# Side-chain substitutions in a nanobody against a Cry22Aa Ig-like domain protein

The target is a pesticidal crystal protein Cry22Aa Ig-like domain-containing protein from Bacteroidota, possibly just one domain of it.

Target sequence: MKNVKYLLLTLMAVTLLISACKKDDNADKAKPFIEVLGYDPVYTALGLPYIDAGALAWDITATGDTVDITSRLVTQNNVDTQVAGTYEVTYNVTDEAGNAADERKRQVKVVIGK

The site consists mostly of strands and loops, with exposed tyrosines and aliphatic side chains. The binder is a 125-residue nanobody with binding loops CDR1, CDR2 and CDR3.

Starting sequence: EVQLVESGGGLVQPGGSLRLSCAASGFTFRSYVMSWVRQAPGKGLEWVATINPQGNEIYYVDSVKGRFTISRDNAKKSLYLQMNSLRAEDTAVYYCARPDPGYGGVTILLYFDHRGQGTLVTVSS

Predicted structure:
Amino acid sequence: MKNVKYLLLTLMAVTLLISACKKDDNADKAKPFIEVLGYDPVYTALGLPYIDAGALAWDITATGDTVDITSRLVTQNNVDTQVAGTYEVTYNVTDEAGNAADERKRQVKVVIGK
Amino acid sequence: EVQLVESGGGLVQPGGSLRLSCAASGFTFRSYVMSWVRQAPGKGLEWVATINPQGNEIYYVDSVKGRFTISRDNAKKSLYLQMNSLRAEDTAVYYCARPDPGYGGVTILLYFDHRGQGTLVTVSS
Repeated sequence: MKNVKYLLLTLMAVTLLISACKKDDNADKAKPFIEVLGYDPVYTALGLPYIDAGALAWDITATGDTVDITSRLVTQNNVDTQVAGTYEVTYNVTDEAGNAADERKRQVKVVIGK
Repeated sequence: EVQLVESGGGLVQPGGSLRLSCAASGFTFRSYVMSWVRQAPGKGLEWVATINPQGNEIYYVDSVKGRFTISRDNAKKSLYLQMNSLRAEDTAVYYCARPDPGYGGVTILLYFDHRGQGTLVTVSS
């Protein structure tokens, strides 16, 4: 009884270490990524509407497959075409497991005189 | 080489319908904002409709709103314009266009970098 108890405890500890090592390798590959669409930079005229081309978001499964998670994408678009200048549109995504992609950006230049 | 080829124009009576198609090649179609523009006889280019890469942001000129529907199929690299309740003032050559990269979508009519040869729509009794 006592010897089996210690053997089972040791086996469980080894299993956890092996799982932790594999999880660390897979965790690096599970990070989602963002594909920015269209042009960067993009120019638009003062006083006219700006239509953003957007971005796609992708997750990587434990088996290495890509999955479209664009429904989770968060876009921040504060371009004000009434004020000339340079703006940024930002894209962020976090997968269901809580892994965040690197933030991606688009530069938008509202210009005078066209 | 970027190519845009429009089709589906023709002669139609007022109140009728037509569906225009645009086949795209030579660029990553799914990544670009796309537009329809038109030119009536003896007039300048008029912007008609614009659709974003994912098809979830769509804009129309007021004169066609509620009658025309822009759509796209990124797998087929195709842009569409469903035109319903056509009027004589819709008579024009219709062009599929990709906006000029240096001017965004706002100057499409003067500075878009690519458009097709166009397809003629005639609305007449």

Numbering is sequential along each chain, with no antibody scheme, and residues belong to the binder unless marked as the target's. All structures and outcomes are computed, and none has been checked by experiment. Each round is compared with the working design, the best variant so far.

## Round 1: S31H and G104Y

What happens when rings replace small residues in CDR1 and CDR3?

Result: Predicted affinity decreases, and the starting design stays. S31 lay against target L37 and shared a backbone hydrogen bond with target G38, as G104 did with target Y43. The variant cannot be placed reliably. Added bulk may obstruct these close backbone approaches, but either substitution could be responsible.

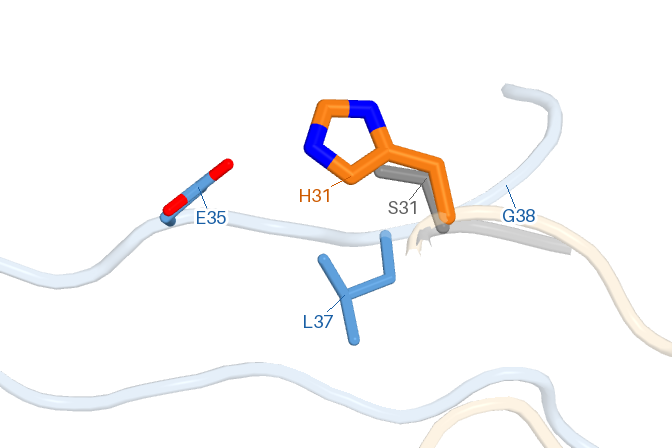
S31H, laid onto the earlier pose near target E35, L37 and G38, with the old side chain gray, the new one orange and target residues blue. In every panel, a dashed line is a polar contact in that particular model; the discussion ignores those that don't recur across predictions.

## Round 2: V33W and R98E

How does a tryptophan in CDR1 fare alongside a charge reversal in CDR3?

Result: The pair is predicted to be damaging and is dropped. V33 touched target A53, and R98 hydrogen-bonded to target Y39. With no dependable pose for the variant, one can only infer that tryptophan crowds a valine-sized space or that glutamate substitutes poorly for arginine.

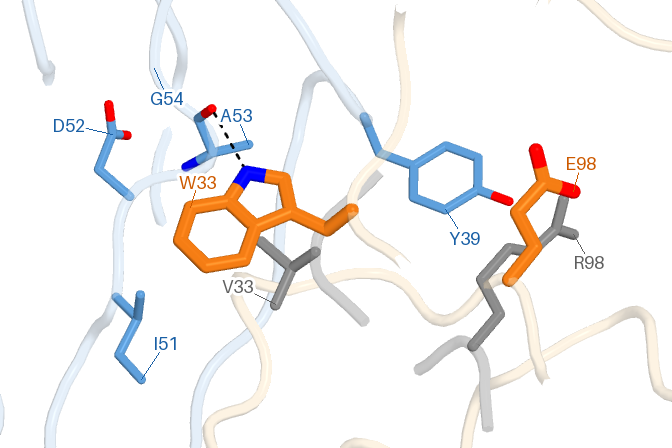
V33W and R98E with target Y39 and I51 through G54.

## Round 3: P101N and G102W

What follows from putting asparagine and tryptophan side by side in CDR3?

Result: Computed binding goes up, and both substitutions enter the working design. P101 simply rested on target Y39. N101 keeps that contact, adds packing against target Y43, and hydrogen-bonds to the backbone of target P41 and Y43. Where G102 only grazed target Y43, W102 lies against both it and target V111. Y103 also gains a backbone bond with target Y43, while R98 loses its bond to target Y39.

Unlike proline, asparagine has a backbone NH to offer a strand, and tryptophan supplies a broad nonpolar face. Both plausibly help, though their shares cannot be separated.

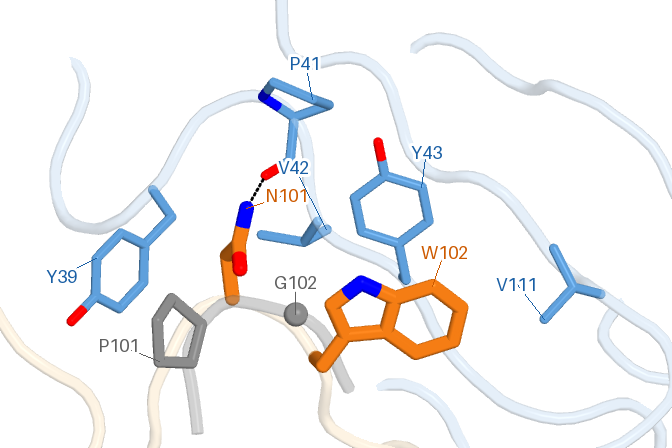
P101N and G102W with target Y39, P41, V42, Y43 and V111.

## Round 4: Q54F and Y103Q

Does it matter if CDR2 gains an aromatic ring while CDR3 gives one up?

Result: The exchange is predicted to be neutral, so the working design stands. Q54 touched target L56, and F54 also reaches target L37 and G54. Q103 keeps the backbone bond with target Y43, trades packing on target V42 for Y50 and I51, and hydrogen-bonds to target T44 and the I51 backbone. P99 loses a hydrogen bond to target Y39. Gains and losses may roughly cancel.

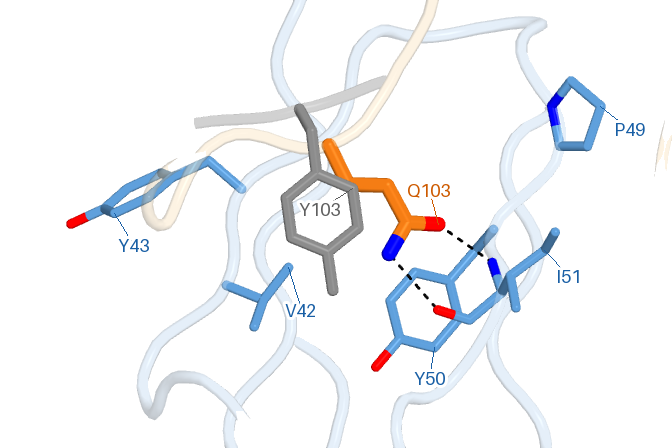
Y103Q with target V42, Y43, P49, Y50 and I51.

## Round 5: S31D and Y32D

What is the effect of adjacent aspartates in CDR1?

Result: Predicted affinity is much lower, and neither is kept. S31 and Y32 covered the target loop from L37 to Y39, whereas the variant has no trustworthy placement. Losing the ring probably costs packing, and the new charges may be repelled by nearby target E35.

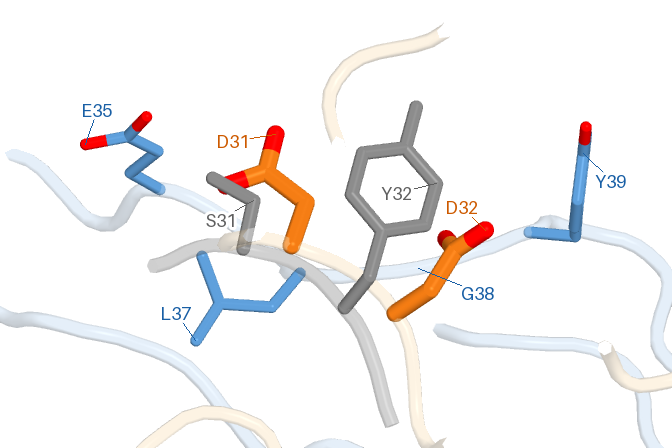
S31D and Y32D with target E35, L37, G38 and Y39.

## Round 6: N52G and P53N

How does the design respond to glycine and asparagine in CDR2?

Result: Computed binding goes down sharply, and the pair is discarded. N52 only brushed target I51 and D52, but P53 sat against target L37 and A53. The new arrangement is uncertain. Adding glycine while removing proline could loosen the loop as well as sacrifice a nonpolar contact.

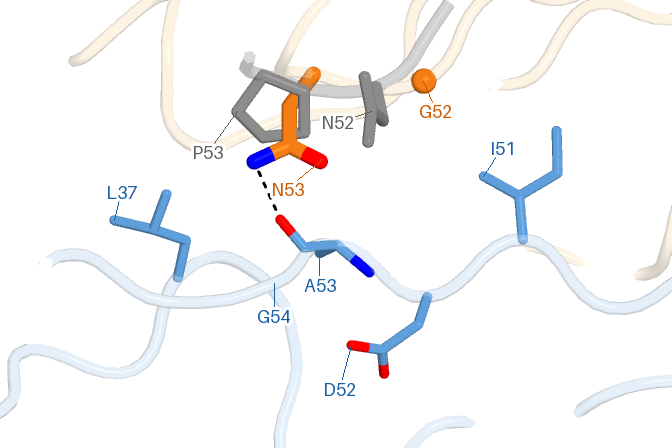
N52G and P53N with target L37 and I51 through G54.

## Round 7: Y32S and D100L

What comes of a serine in CDR1 paired with a leucine in CDR3?

Result: The combination is predicted to be strongly deleterious and is not adopted. Y32 lay over target G38 and Y39, while D100 hardly reached target Y39. No reliable pose emerges. As in round 5, the missing tyrosine ring is a reasonable suspect, although neither round removes it alone.

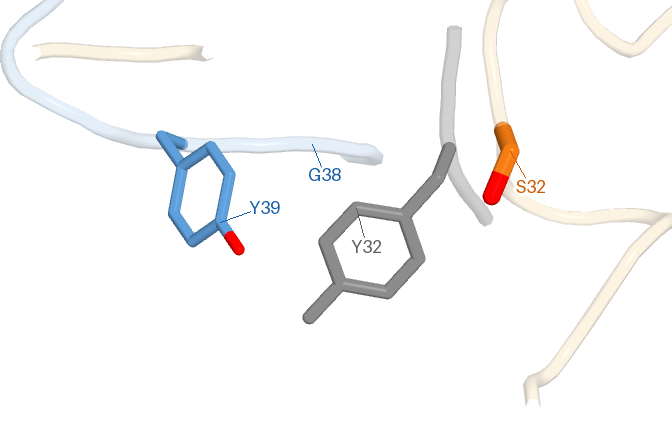
Y32S with target G38 and Y39.

## Round 8: N101P and W102A

What if CDR3 position 101 returns to proline and its neighbor becomes alanine?

Result: Predicted affinity decreases greatly, so N101 and W102 remain. Together they engaged target Y39, P41, Y43 and V111, and the variant cannot be positioned with confidence. Proline cannot donate a backbone hydrogen bond and alanine offers little surface, a likely explanation that agrees with round 3.

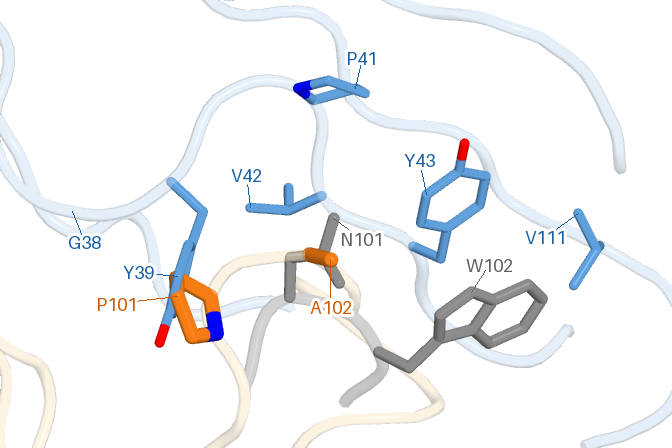
N101P and W102A, laid onto the earlier pose, with target Y39, P41, Y43 and V111.

## Round 9: P53N and Y103E

How do an amide in CDR2 and an acid in CDR3 affect the design?

Result: Predicted affinity is far lower, and the working design is unchanged. P53 touched target L37 and A53, while Y103 touched target V42 and bonded to the target Y43 backbone. The variant's contacts are uncertain. Glutamine at 103 was tolerated in round 4, so suspicion falls on the new charge or on P53N, shared with round 6, more than on losing the tyrosine.

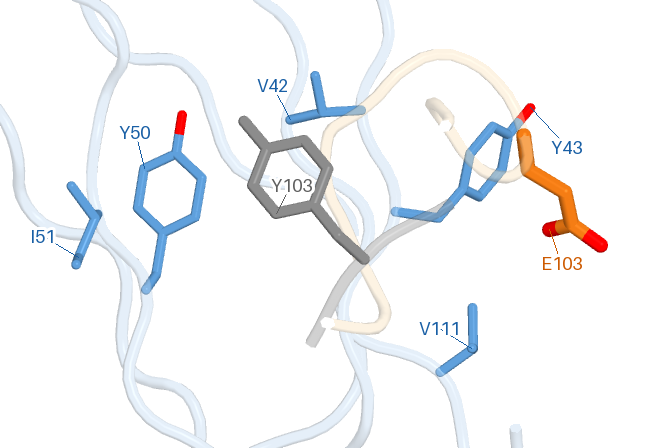
Y103E, laid onto the earlier pose, with target V42, Y43, Y50 and I51.

## Round 10: R30K and T50W

What does lysine in CDR1 do together with tryptophan in CDR2?

Result: Computed binding goes down, and both are left behind. R30 formed a salt bridge with target E35, and T50 met target I51. The variant has no clear binding orientation. Since lysine preserves the charge, crowding by tryptophan seems the likelier cause, but arginine's reach may matter too.

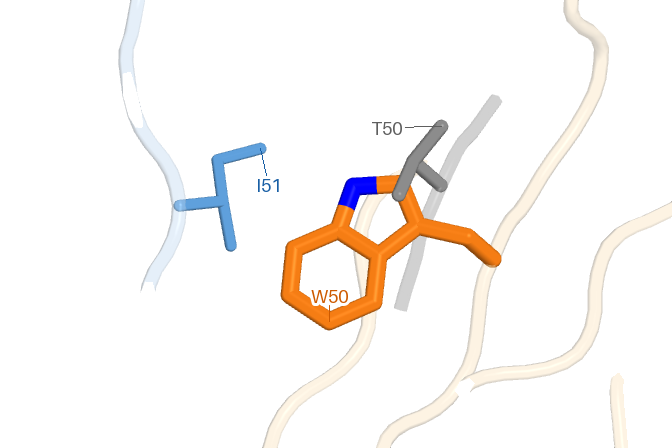
T50W with target I51.

## Round 11: R98N and L109D

What happens when CDR3 loses a positive charge and acquires a negative one?

Result: Predicted affinity increases, and this becomes the working design. N98, like R98 just before it, only skims target Y39, and neither residue at 109 makes lasting contact. The binder shifts, losing the R30 salt bridge with target E35, the P99 hydrogen bond to target Y39 and W102's packing against target Y43. These contacts do not explain the improvement.

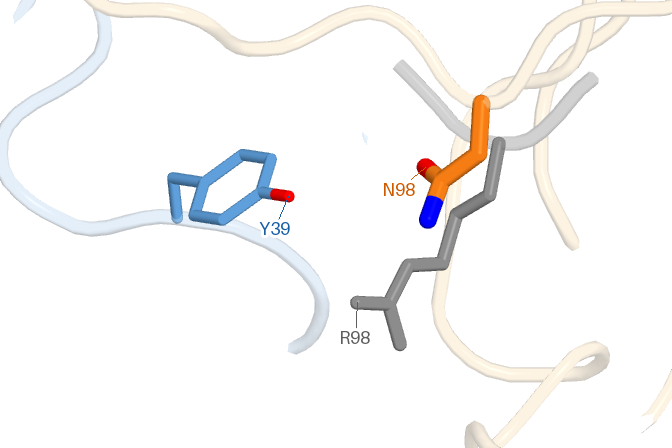
R98N with target Y39.

## Round 12: N98G and V106F

How does CDR3 fare with glycine near its base and phenylalanine farther along?

Result: The pair is predicted to be beneficial and is carried forward. G98 gives up the marginal contact with target Y39. V106 had been resting on target G113, whereas F106 only grazes target K114. The gains lie elsewhere: R30 recovers its salt bridge with target E35, and W102 settles against target Y43 and V111. This suggests an indirect effect through loop shape.

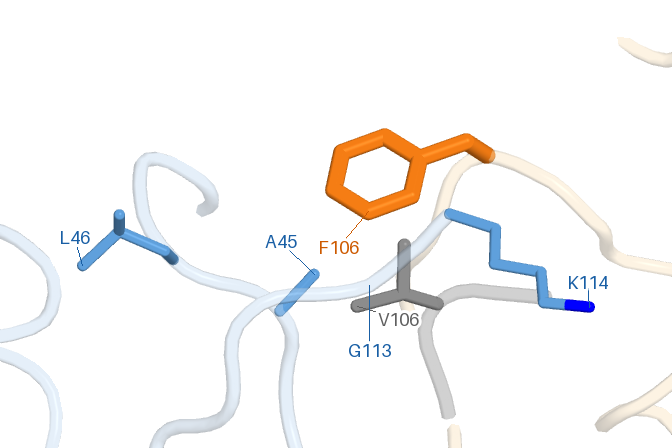
V106F, with the old binder laid onto the new pose, near target A45, L46, G113 and K114.

## Round 13: N52Y and Q54D

What is the effect of tyrosine and aspartate on either side of P53 in CDR2?

Result: They are predicted to be severely damaging and are rejected. N52 lightly touched target I51 and D52, and Q54 leaned on target L56. No convincing pose is found. Tyrosine may not fit, or a short, charged aspartate may suit the leucine less well than glutamine or phenylalanine did.

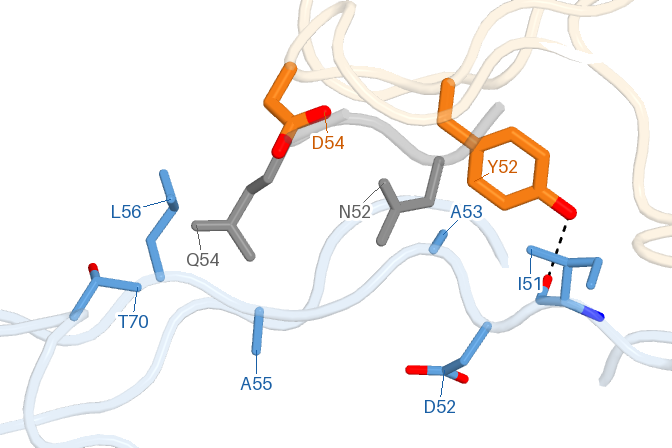
N52Y and Q54D with target I51, D52, A53, A55, L56 and T70.

## Round 14: V33E and G104Y

What follows from glutamate in CDR1 combined with tyrosine in CDR3?

Result: Computed binding goes down steeply, and the working design holds. V33 met target A53, and G104 scarcely reached target L48. The variant's placement is unreliable, but burying an acid near target A53 and D52 would plausibly be costly. G104Y also featured in the decline of round 1 and may contribute.

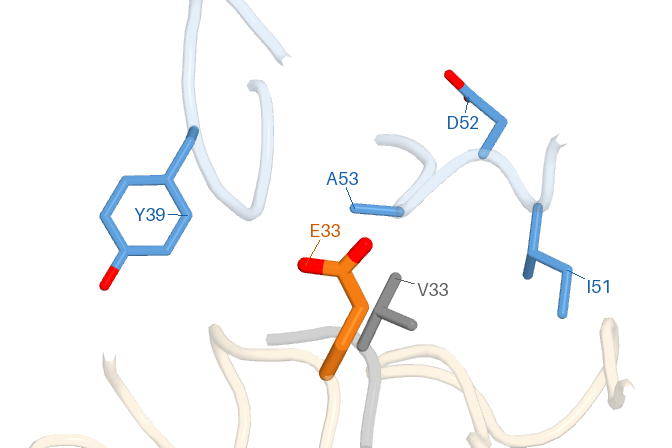
V33E with target Y39, I51, D52 and A53.

## Round 15: S31V and D100Y

How do less polar side chains at these CDR1 and CDR3 positions compare?

Result: Predicted affinity is lower, so neither is retained. V31 preserves the backbone bond with target G38 and adds contact with target L37. Y100, like D100, stays at the fringe of target Y39. However, N101 loses its backbone bond with target Y43, and Y103 comes off target Y50. The disturbance in CDR3 appears to outweigh the local gain.

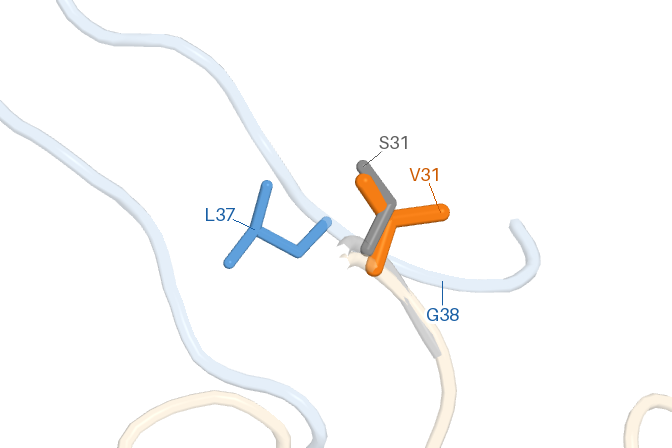
S31V with target L37 and G38.

## Round 16: Y103V and T107V

What happens when valines replace a tyrosine and a threonine in CDR3?

Result: The pair is predicted to be tolerated, with no clear advantage, and the working design stays. By now Y103 lay against target Y50 and I51 and hydrogen-bonded to the latter's backbone. V103 still touches target Y50 and forms a backbone bond with target Y43, which may compensate. T107 had only a faint contact with target K114, and V107 has no steady partner.

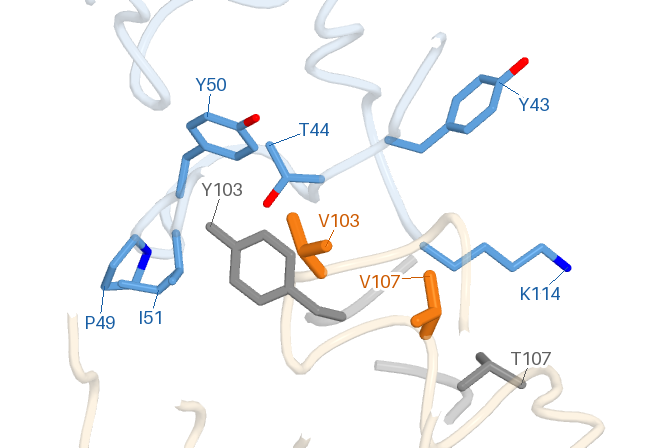
Y103V and T107V with target Y43, Y50, I51 and K114.

## The final design and what the target favors

The best design is that of round 12, carrying R98G, P101N, G102W, V106F and L109D relative to the start. Its predicted affinity is far higher than the starting design's, and its interface is modelled with confidence.

Final sequence: EVQLVESGGGLVQPGGSLRLSCAASGFTFRSYVMSWVRQAPGKGLEWVATINPQGNEIYYVDSVKGRFTISRDNAKKSLYLQMNSLRAEDTAVYYCAGPDNWYGGFTIDLYFDHRGQGTLVTVSS

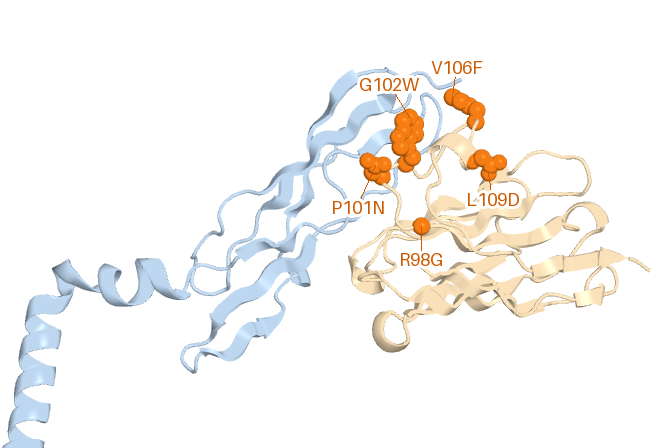
The final complex, with the target pale blue, the binder pale orange and side chains that differ from the start as orange spheres.

The predictions favor a CDR3 that pairs its backbone with target Y43 and covers the surrounding surface. Asparagine at 101 and a large aromatic at 102, reaching target V111, do this together. Position 103, by target Y50 and I51, appears more permissive: tyrosine, glutamine and valine all occur in comparable variants. A small, uncharged residue at 98 is favored in company with F106 and D109, perhaps through loop shape.

Elsewhere, the favored designs keep arginine at 30 for target E35, a small serine at 31 beside target G38, and an aromatic at 32 over target Y39. Compact V33, T50 and P53 fit the nonpolar patch of target L37, I51 and A53, flanked by Y59 on target P49 and I51 and an uncharged residue at 54 on target L56.

The predictions argue against acids at 31, 32, 33, 54 and 103, bulky rings at 33, 50, 52 and 104, proline at 101, and asparagine in place of P53. Because the substitutions came in pairs, each of these single-position preferences remains an inference.